# A minibinder against an Acinetobacter adhesin domain

The starting design is an 84-residue, three-helix minibinder that lies against an Acinetobacter surface-adhesin protein E-like domain-containing protein. All structures and binding outcomes here come from computation, not measurement.

Target: MSRVFLALILCSVCSVQASEWEYLGETNEFKYELDKQAIRKVATGYSTVGNNVTQFWVKKVVINDLSKDGLGIGDHTKTLLHINCNADLLGFKTEIKYKGTRVIDSYTAPYVKMEPIVPDTIGSSLAKVICN

Starting design: QLATKEQRDQLFIDIVDDFMKNYHAKGIDREDIVRAILEKLYEEKSKPLPPITDEERKELIEMLVKAVMFNIKMIKQFNQPPNQ

Backbone model:
């Protein structure tokens, strides 16, 4: 392999941002994956339970039964969530719907309503991974 | 004539909090959400309300409906137990 070819490959890799989606679990309708590379702490002005909120993305891939959202098997969504690890609260900020690589819909809530994390759910599985 | 941003934000927060607290155990459709929002707005008549136009009220109701329906959908999807 020539040094020029190696250099071009390295430049391409440096230009590409890779997402690493970690398998979290499945329900009958969706496969849930977590982007561990995009976990970050954020300040919130509207939380009644303090400022220590962790923000992260979850991908949901449709695996059975067509969603009524206009998504079919293999389509996906990405949801931006907030978690308060100290208070065991979870909230939802944004959902983006995809057909392949194409965004077909996007919604961002003007206020993140924090709710108690329910045991033995996808929500609690997220808390176990994020709130070590 | 437009209520301040702070007043609108606080009204929005109060209505969403009250609705999610009171309706979490029921199947809910759009008409139930609209009715609950109108009842909350009506209840606030005994307190100083921010002055808003009819058009601003319609916009606020639509934003509230979207936010409530979004939260119900997300809760349903994330409160499911994973398959073994």
């Amino acid at each position: 392999m020539s040094r020029v070819f190696l250099a071009l490959i390295l430049c391409s890799v440096c230009s590409v941002q890779a997402s690493e989606w970690e398998y979290l679990g499945e329900t009958n309708e969706f496969k849930y994956e977590l982007d561990k590379q995009a976990i970050r702490k954020v300040a919130t002005g509207y939380s009644t339970v303090g400022n220590n909120v962790t923000q992260f993305w979850v991908k949901k891939v449709v695996i059975n039964d067509l969603s009524k959202d206009g998504l079919g098997i293999g389509d996906h969504t990405k949801t931006l969530l907030h978690i308060n690890c100290n208070a065991d609260l979870l909230g939802f900020k944004t959902e983006i719907k995809y057909k392949g690589t194409r965004v077909i819909d996007s919604y961002t809530a003007p206020y993140v309503k924090m709710e108690p994390i329910v045991p033995d759910t996808i929500g609690s599985s997220l808390a176990k991974v994020i709130c070590n | 004539q437009l209520a301040t941003k702070e007043q609108r934000d606080q009204l929005f927060i109060d209505i969403v909090d009250d609705f999610m607290k009171n309706y979490h155990a029921k199947g809910i459709d759009r008409e139930d959400i609209v009715r609950a929002i109108l009842e909350k707005l009506y209840e606030e008549k005994s307190k100083p309300l921010p002055p808003i136009t009819d058009e601003e009220r319609k916009e606020l109701i639509e934003m509230l409906v979207k936010a409530v329906m979004f939260n119900i959908k997300m809760i349903k999807q994330f409160n499911q137990p994973p398959n073994q």

The binder's third helix crosses the target's strands, with Phe70 against target Tyr107 and Phe78 in a largely hydrophobic pocket. Its first helix meets the target loop around Tyr111, and its tail runs past target Glu26 to Asn28. Below, mutated positions are always the binder's, and the residues they contact are the target's.

## 1. H24Q and A67Q

His24, in helix 1, has no steady contact; Ala67, in helix 3, makes a backbone hydrogen bond to Tyr107. After these mutations, the binder is predicted to bind much more tightly, and this mutant becomes the running best.

Gln67 keeps that bond, packs against Tyr111 and hydrogen-bonds to its backbone. Binder Val16 also gains Tyr111. Gln24 touches nothing steadily, so the reach of Gln67 to the loop is the likelier cause.

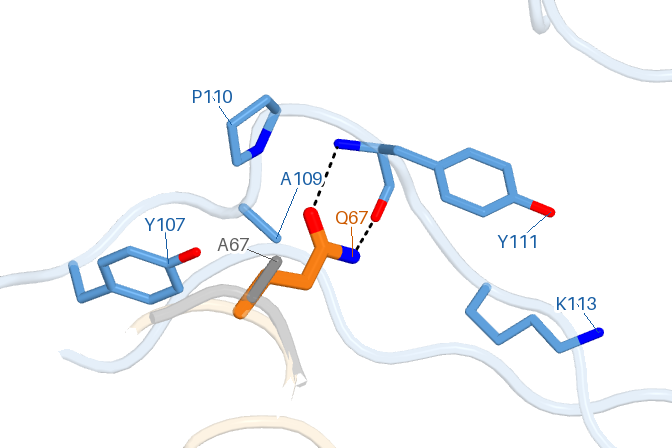
A67Q (old side chain gray, new orange) beside target Tyr107, Pro110 and Tyr111 (blue). In every panel, a dashed line is a polar contact in that particular model; some don't hold up in repeat predictions, and the text doesn't count them.

## 2. A36K, Q67A and I75S

Ala36, in helix 2, has no steady contact. In helix 3, Gln67 holds Tyr111 and Ile75 lies against Glu115. These mutations are expected to weaken binding greatly.

Ala67 retains only the Tyr107 bond, Ser75 makes marginal contact, and Lys36 finds no partner. Shortening both helix 3 side chains probably accounts for the loss.

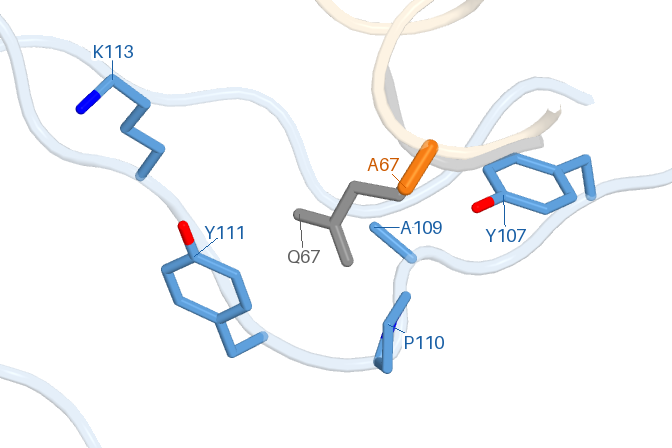
Q67A with target Tyr107, Pro110 and Tyr111.

## 3. F12Y and N71I

Phe12, in helix 1, rests on Pro110 and Tyr111; Asn71, in helix 3, grazes Phe92 and Lys113. For this variant, we'd expect binding on par with the running best's.

Tyr12 keeps both contacts, as a similar ring might. Ile71 gains Lys113 while binder Ile75 loses Glu115, possibly an even trade. Neither mutation is kept.

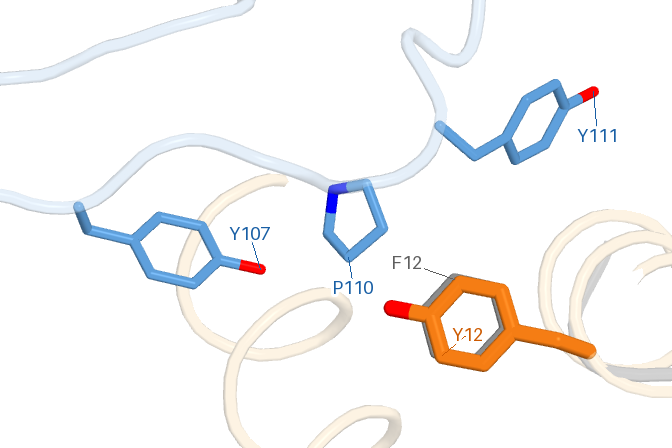
F12Y with target Tyr107, Pro110 and Tyr111.

## 4. V16E and I75N

Val16, in helix 1, packs against Tyr111, and Ile75 against Glu115. In this mutant, predicted binding is greatly diminished.

Glu16 hydrogen-bonds to Tyr111, but binder Asp17 loses its hold on that residue, and Asn75 only brushes the target. Polar groups apparently substitute poorly for nonpolar packing at one or both sites.

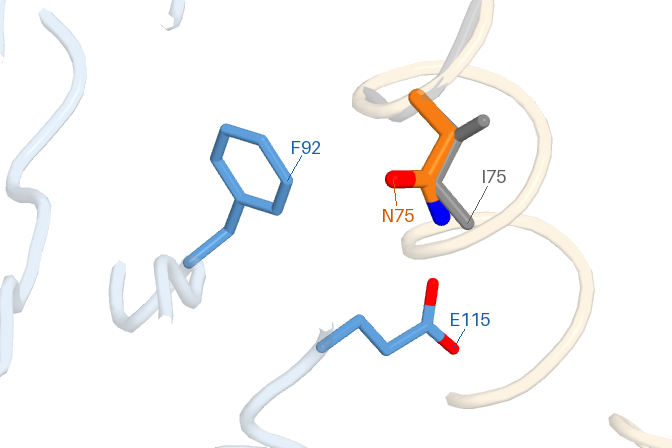
I75N with target Phe92 and Glu115.

## 5. F12M, N71L and K73I

Phe12 sits on Pro110 and Tyr111, and Asn71 is peripheral. Lys73, in helix 3, forms salt bridges with Asp69 and Glu95, near Lys97. After these mutations, the binder is predicted to bind more loosely.

Met12 keeps its contacts and Leu71 reaches Lys113, but Ile73 has no steady partner. The lost salt bridges are a plausible cause, although binder Asp17 also releases Tyr111.

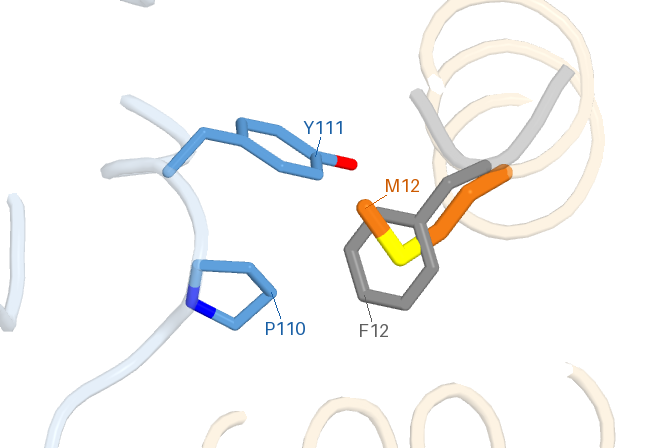
F12M with target Pro110 and Tyr111.

## 6. F12Y, K73R and M74L

Phe12 touches Pro110 and Tyr111, Lys73 pairs with Asp69 and Glu95, and neighboring Met74 lies on Phe92. These mutations are expected to improve binding, and all three enter the new running best.

Tyr12 and Leu74 keep the old partners, and binder Val16 gains Lys113. Arg73 retains only the Glu95 bridge and sits near the positive Lys60 and Lys97. The contacts do not clearly explain the gain.

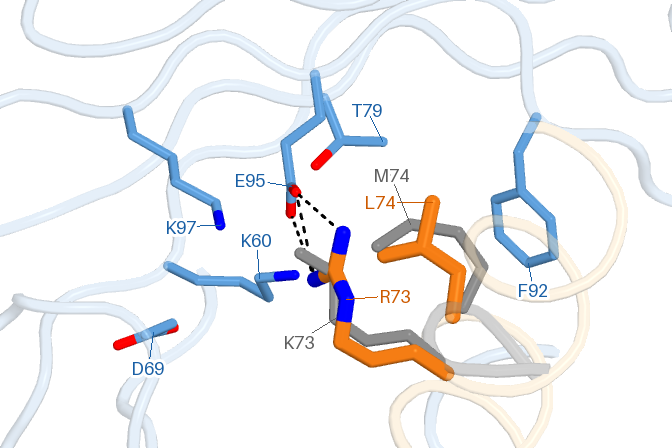
K73R and M74L with target Lys60, Asp69, Phe92, Glu95 and Lys97.

## 7. Y12W and Q80Y

Tyr12 covers Pro110 and Tyr111. Gln80, in the tail, touches Thr27 and shares a backbone hydrogen bond with Ile122. For this variant, we'd expect much weaker binding than the running best's.

Tyr80 preserves both interactions, whereas Trp12 loses steady contact. The larger ring may not fit against the loop.

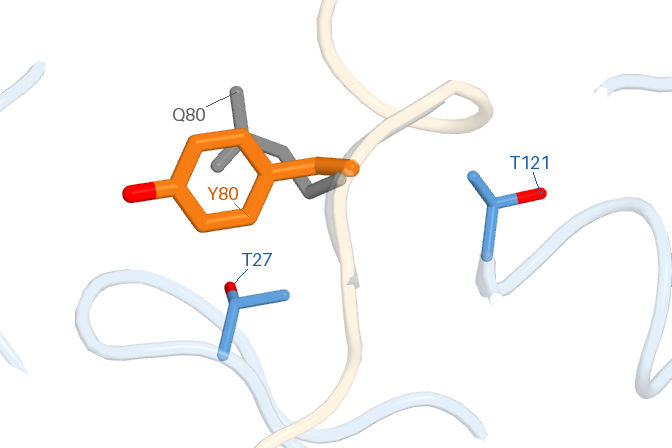
Q80Y with target Thr27 and Thr121.

## 8. L74T and P81L

Leu74 rests on Phe92, and Pro81, in the tail, skims Asp120, Thr121 and nearby residues. In this mutant, predicted binding is preserved.

Thr74 still reaches Phe92 and Leu81 remains peripheral, suggesting some latitude at both positions. The running best is unchanged.

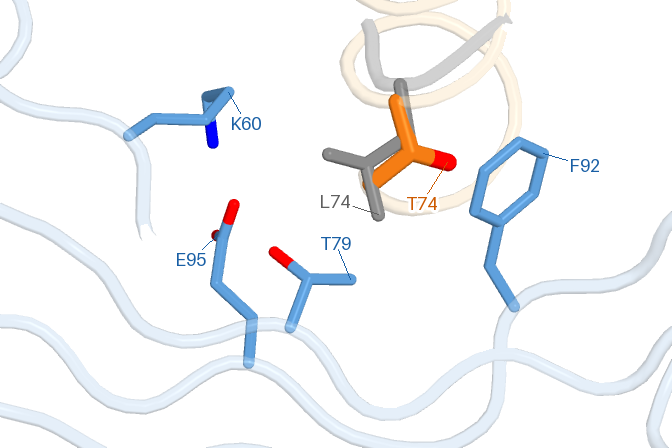
L74T with target Lys60, Thr79, Phe92 and Glu95.

## 9. N71K and F78H

Asn71 grazes Phe92 and Lys113. Phe78 sits among Tyr32, Val58, Lys60, Leu81, Phe92, Ile122 and Leu126, with a backbone bond to Gly123. After these mutations, the binder is predicted to bind far more loosely.

Lys71 gains a salt bridge to Glu115, but His78 loses Val58, Leu81, Ile122 and Leu126. A smaller, polar ring probably suits this oily pocket poorly. Helix 1 also loses contacts with Tyr111.

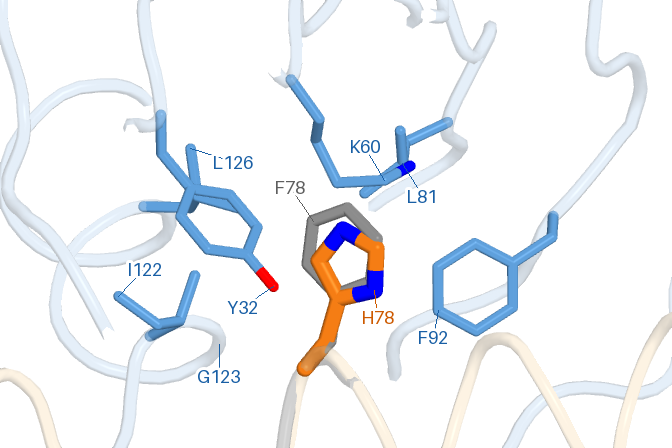
F78H with target Tyr32, Leu81, Phe92, Ile122 and Leu126.

## 10. R73H and P81R

Arg73 pairs with Glu95, while Pro81 lies at the interface's edge. These mutations are expected to weaken binding.

His73 only brushes Asp69 and Glu95, and Arg81 gains no firm contact. Histidine is shorter and mostly uncharged, so the missing salt bridge is the likely reason, as with Ile73.

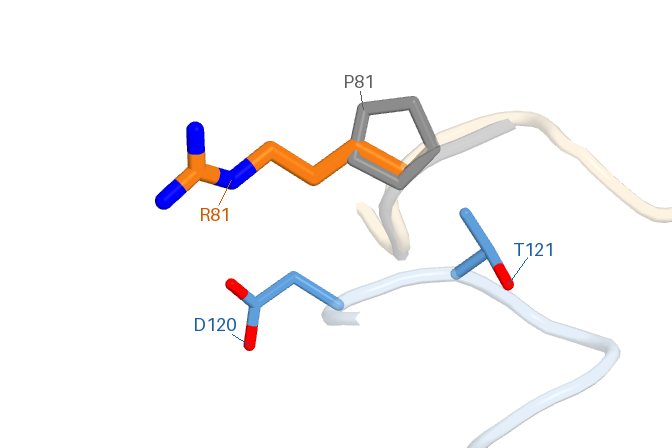
P81R with target Asp120 and Thr121.

## 11. M63L and Q77Y

In helix 3, Met63 touches Pro110. Gln77 rests on Phe30 and hydrogen-bonds to Lys60 and, through backbone, to Tyr32. For this variant, we'd expect weaker binding than the running best's.

Leu63 loses Pro110, and Tyr77 packs against Lys60 without hydrogen-bonding to it. Either loss could be responsible.

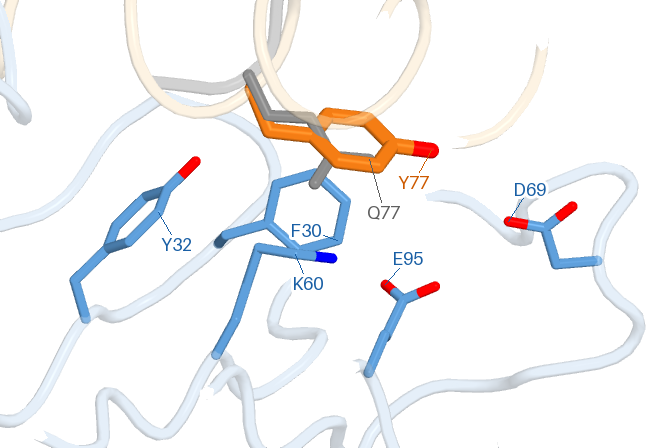
Q77Y with target Phe30, Tyr32 and Lys60.

## 12. Y12F and F78L

Tyr12 lies on Pro110 and Tyr111, and Phe78 occupies the pocket. In this mutant, predicted binding is sharply diminished.

Phe12 keeps both contacts. Leu78 gains Leu90 but loses Val58, Lys60 and Leu81, and binder Gln77 loses its Tyr32 bond. Hydrophobicity alone seems insufficient; the pocket probably needs phenylalanine's shape.

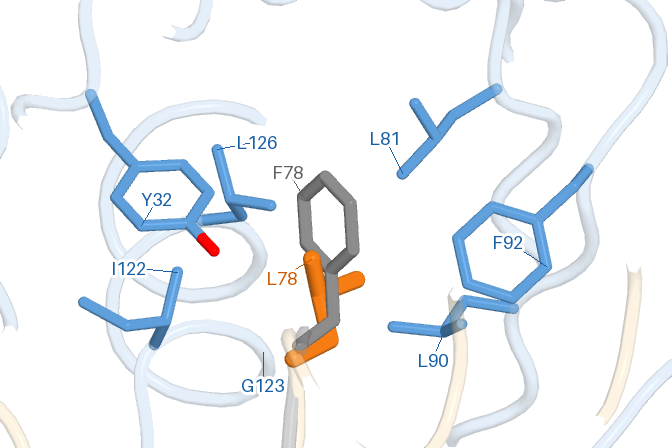
F78L with target Tyr32, Leu81, Leu90, Phe92 and Ile122.

## 13. Y12F, I13V and P82I

Tyr12 and neighboring Ile13 both touch Tyr111, and Pro82, in the tail, rests on Thr121. After these mutations, the binder is predicted to bind more loosely.

Phe12 and Val13 keep their partners. Ile82 shifts to Ile122, and binder Asn83 stops packing against Glu26. Proline's rigidity may help position the tail, though no mutation is tested alone.

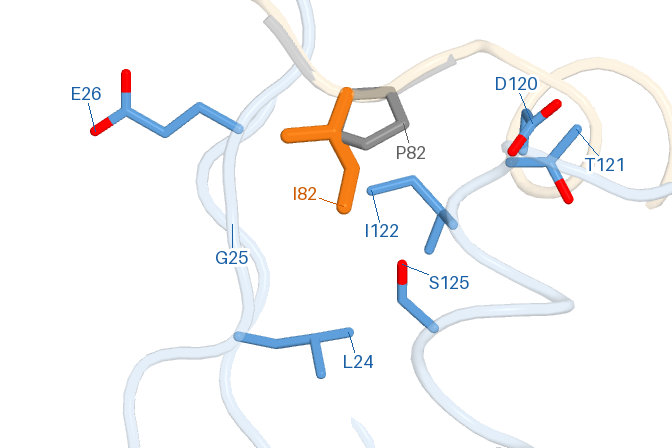
P82I with target Glu26, Thr121 and Ile122.

## 14. K66S and F70L

In helix 3, Lys66 touches Tyr107, and Phe70 spans Phe92, Thr94, Tyr107 and Ala109. These mutations are expected to weaken binding.

Ser66 keeps its contact, but Leu70 reaches only Tyr107, and binder Gln67 stops packing against Tyr111. Leucine probably covers too little of this broad patch.

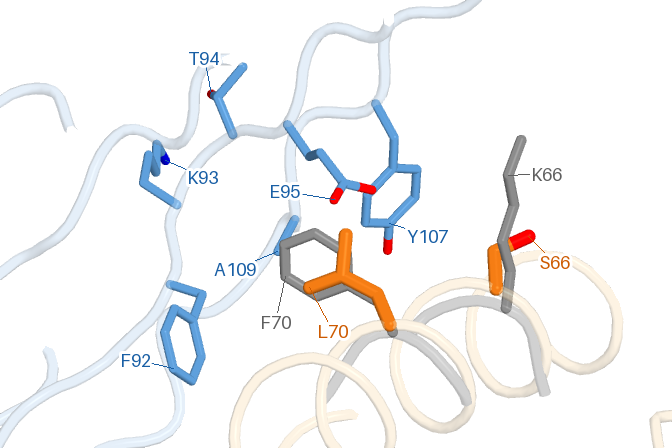
K66S and F70L with target Phe92, Thr94, Tyr107 and Ala109.

## 15. Q67R and F78W

Gln67 links Tyr107, Ala109 and Tyr111, and Phe78 sits in the pocket. For this variant, we'd expect weaker binding than the running best's.

Arg67 keeps the hydrogen bond to Tyr111's backbone but loses the Tyr107 bond and Tyr111 packing; binder Asp17 also releases Tyr111. Trp78 retains most pocket contacts. The disturbed loop contacts may be responsible, though crowding by tryptophan is also possible.

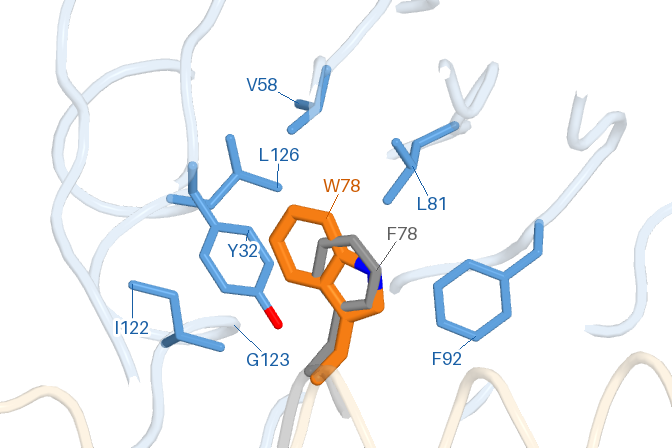
F78W with target Tyr32, Val58, Leu81, Phe92 and Ile122.

## 16. Q67S and N71H

Gln67 reaches across to Tyr111, while Asn71 skims Phe92 and Lys113. In this mutant, predicted binding is greatly diminished.

His71 gains Lys113, but Ser67 keeps only the Tyr107 bond, and binder Val16 and Asp17 stop packing against Tyr111. Like alanine, serine appears too short to reach the loop.

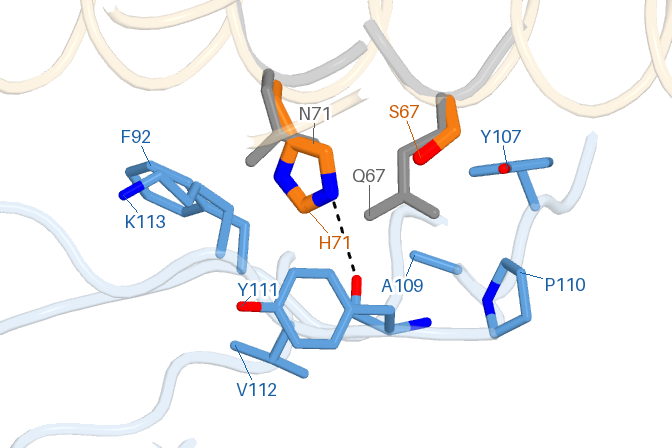
Q67S and N71H with target Tyr107, Tyr111 and Lys113.

## The best design

Mutant 6 is the best overall, carrying F12Y, H24Q, A67Q, K73R and M74L. Its modelled interface is confident, and its predicted binding is far stronger than the starting design's.

Final design: QLATKEQRDQLYIDIVDDFMKNYQAKGIDREDIVRAILEKLYEEKSKPLPPITDEERKELIEMLVKQVMFNIRLIKQFNQPPNQ

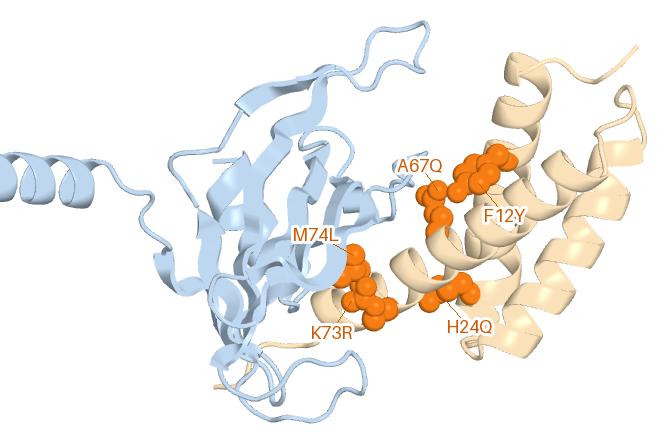
The final complex, with the target pale blue, the binder pale orange and the changed side chains as orange spheres.

## What the predictions favor

Because mutations come in groups, these preferences are inferred. On the binder, the predictions favor phenylalanine at 78, filling the pocket between target Tyr32, Phe92 and Ile122, and at 70, covering the patch beside target Tyr107. They favor glutamine at 67, bonded to target Tyr111's backbone, with binder Tyr12 or Phe12, Val16 and Asp17 gathered on the same loop.

A long positive side chain at binder position 73 suits target Glu95. Binder Met63, Ile75, Gln77 and Pro82 are worth keeping, while positions 74 and 81 allow some variation and added contacts at 71 bring no evident benefit. The predictions argue against short side chains at 67, leucine at 70 or 78, histidine at 78, tryptophan at 12, uncharged residues at 73 and polar ones at 16 or 75.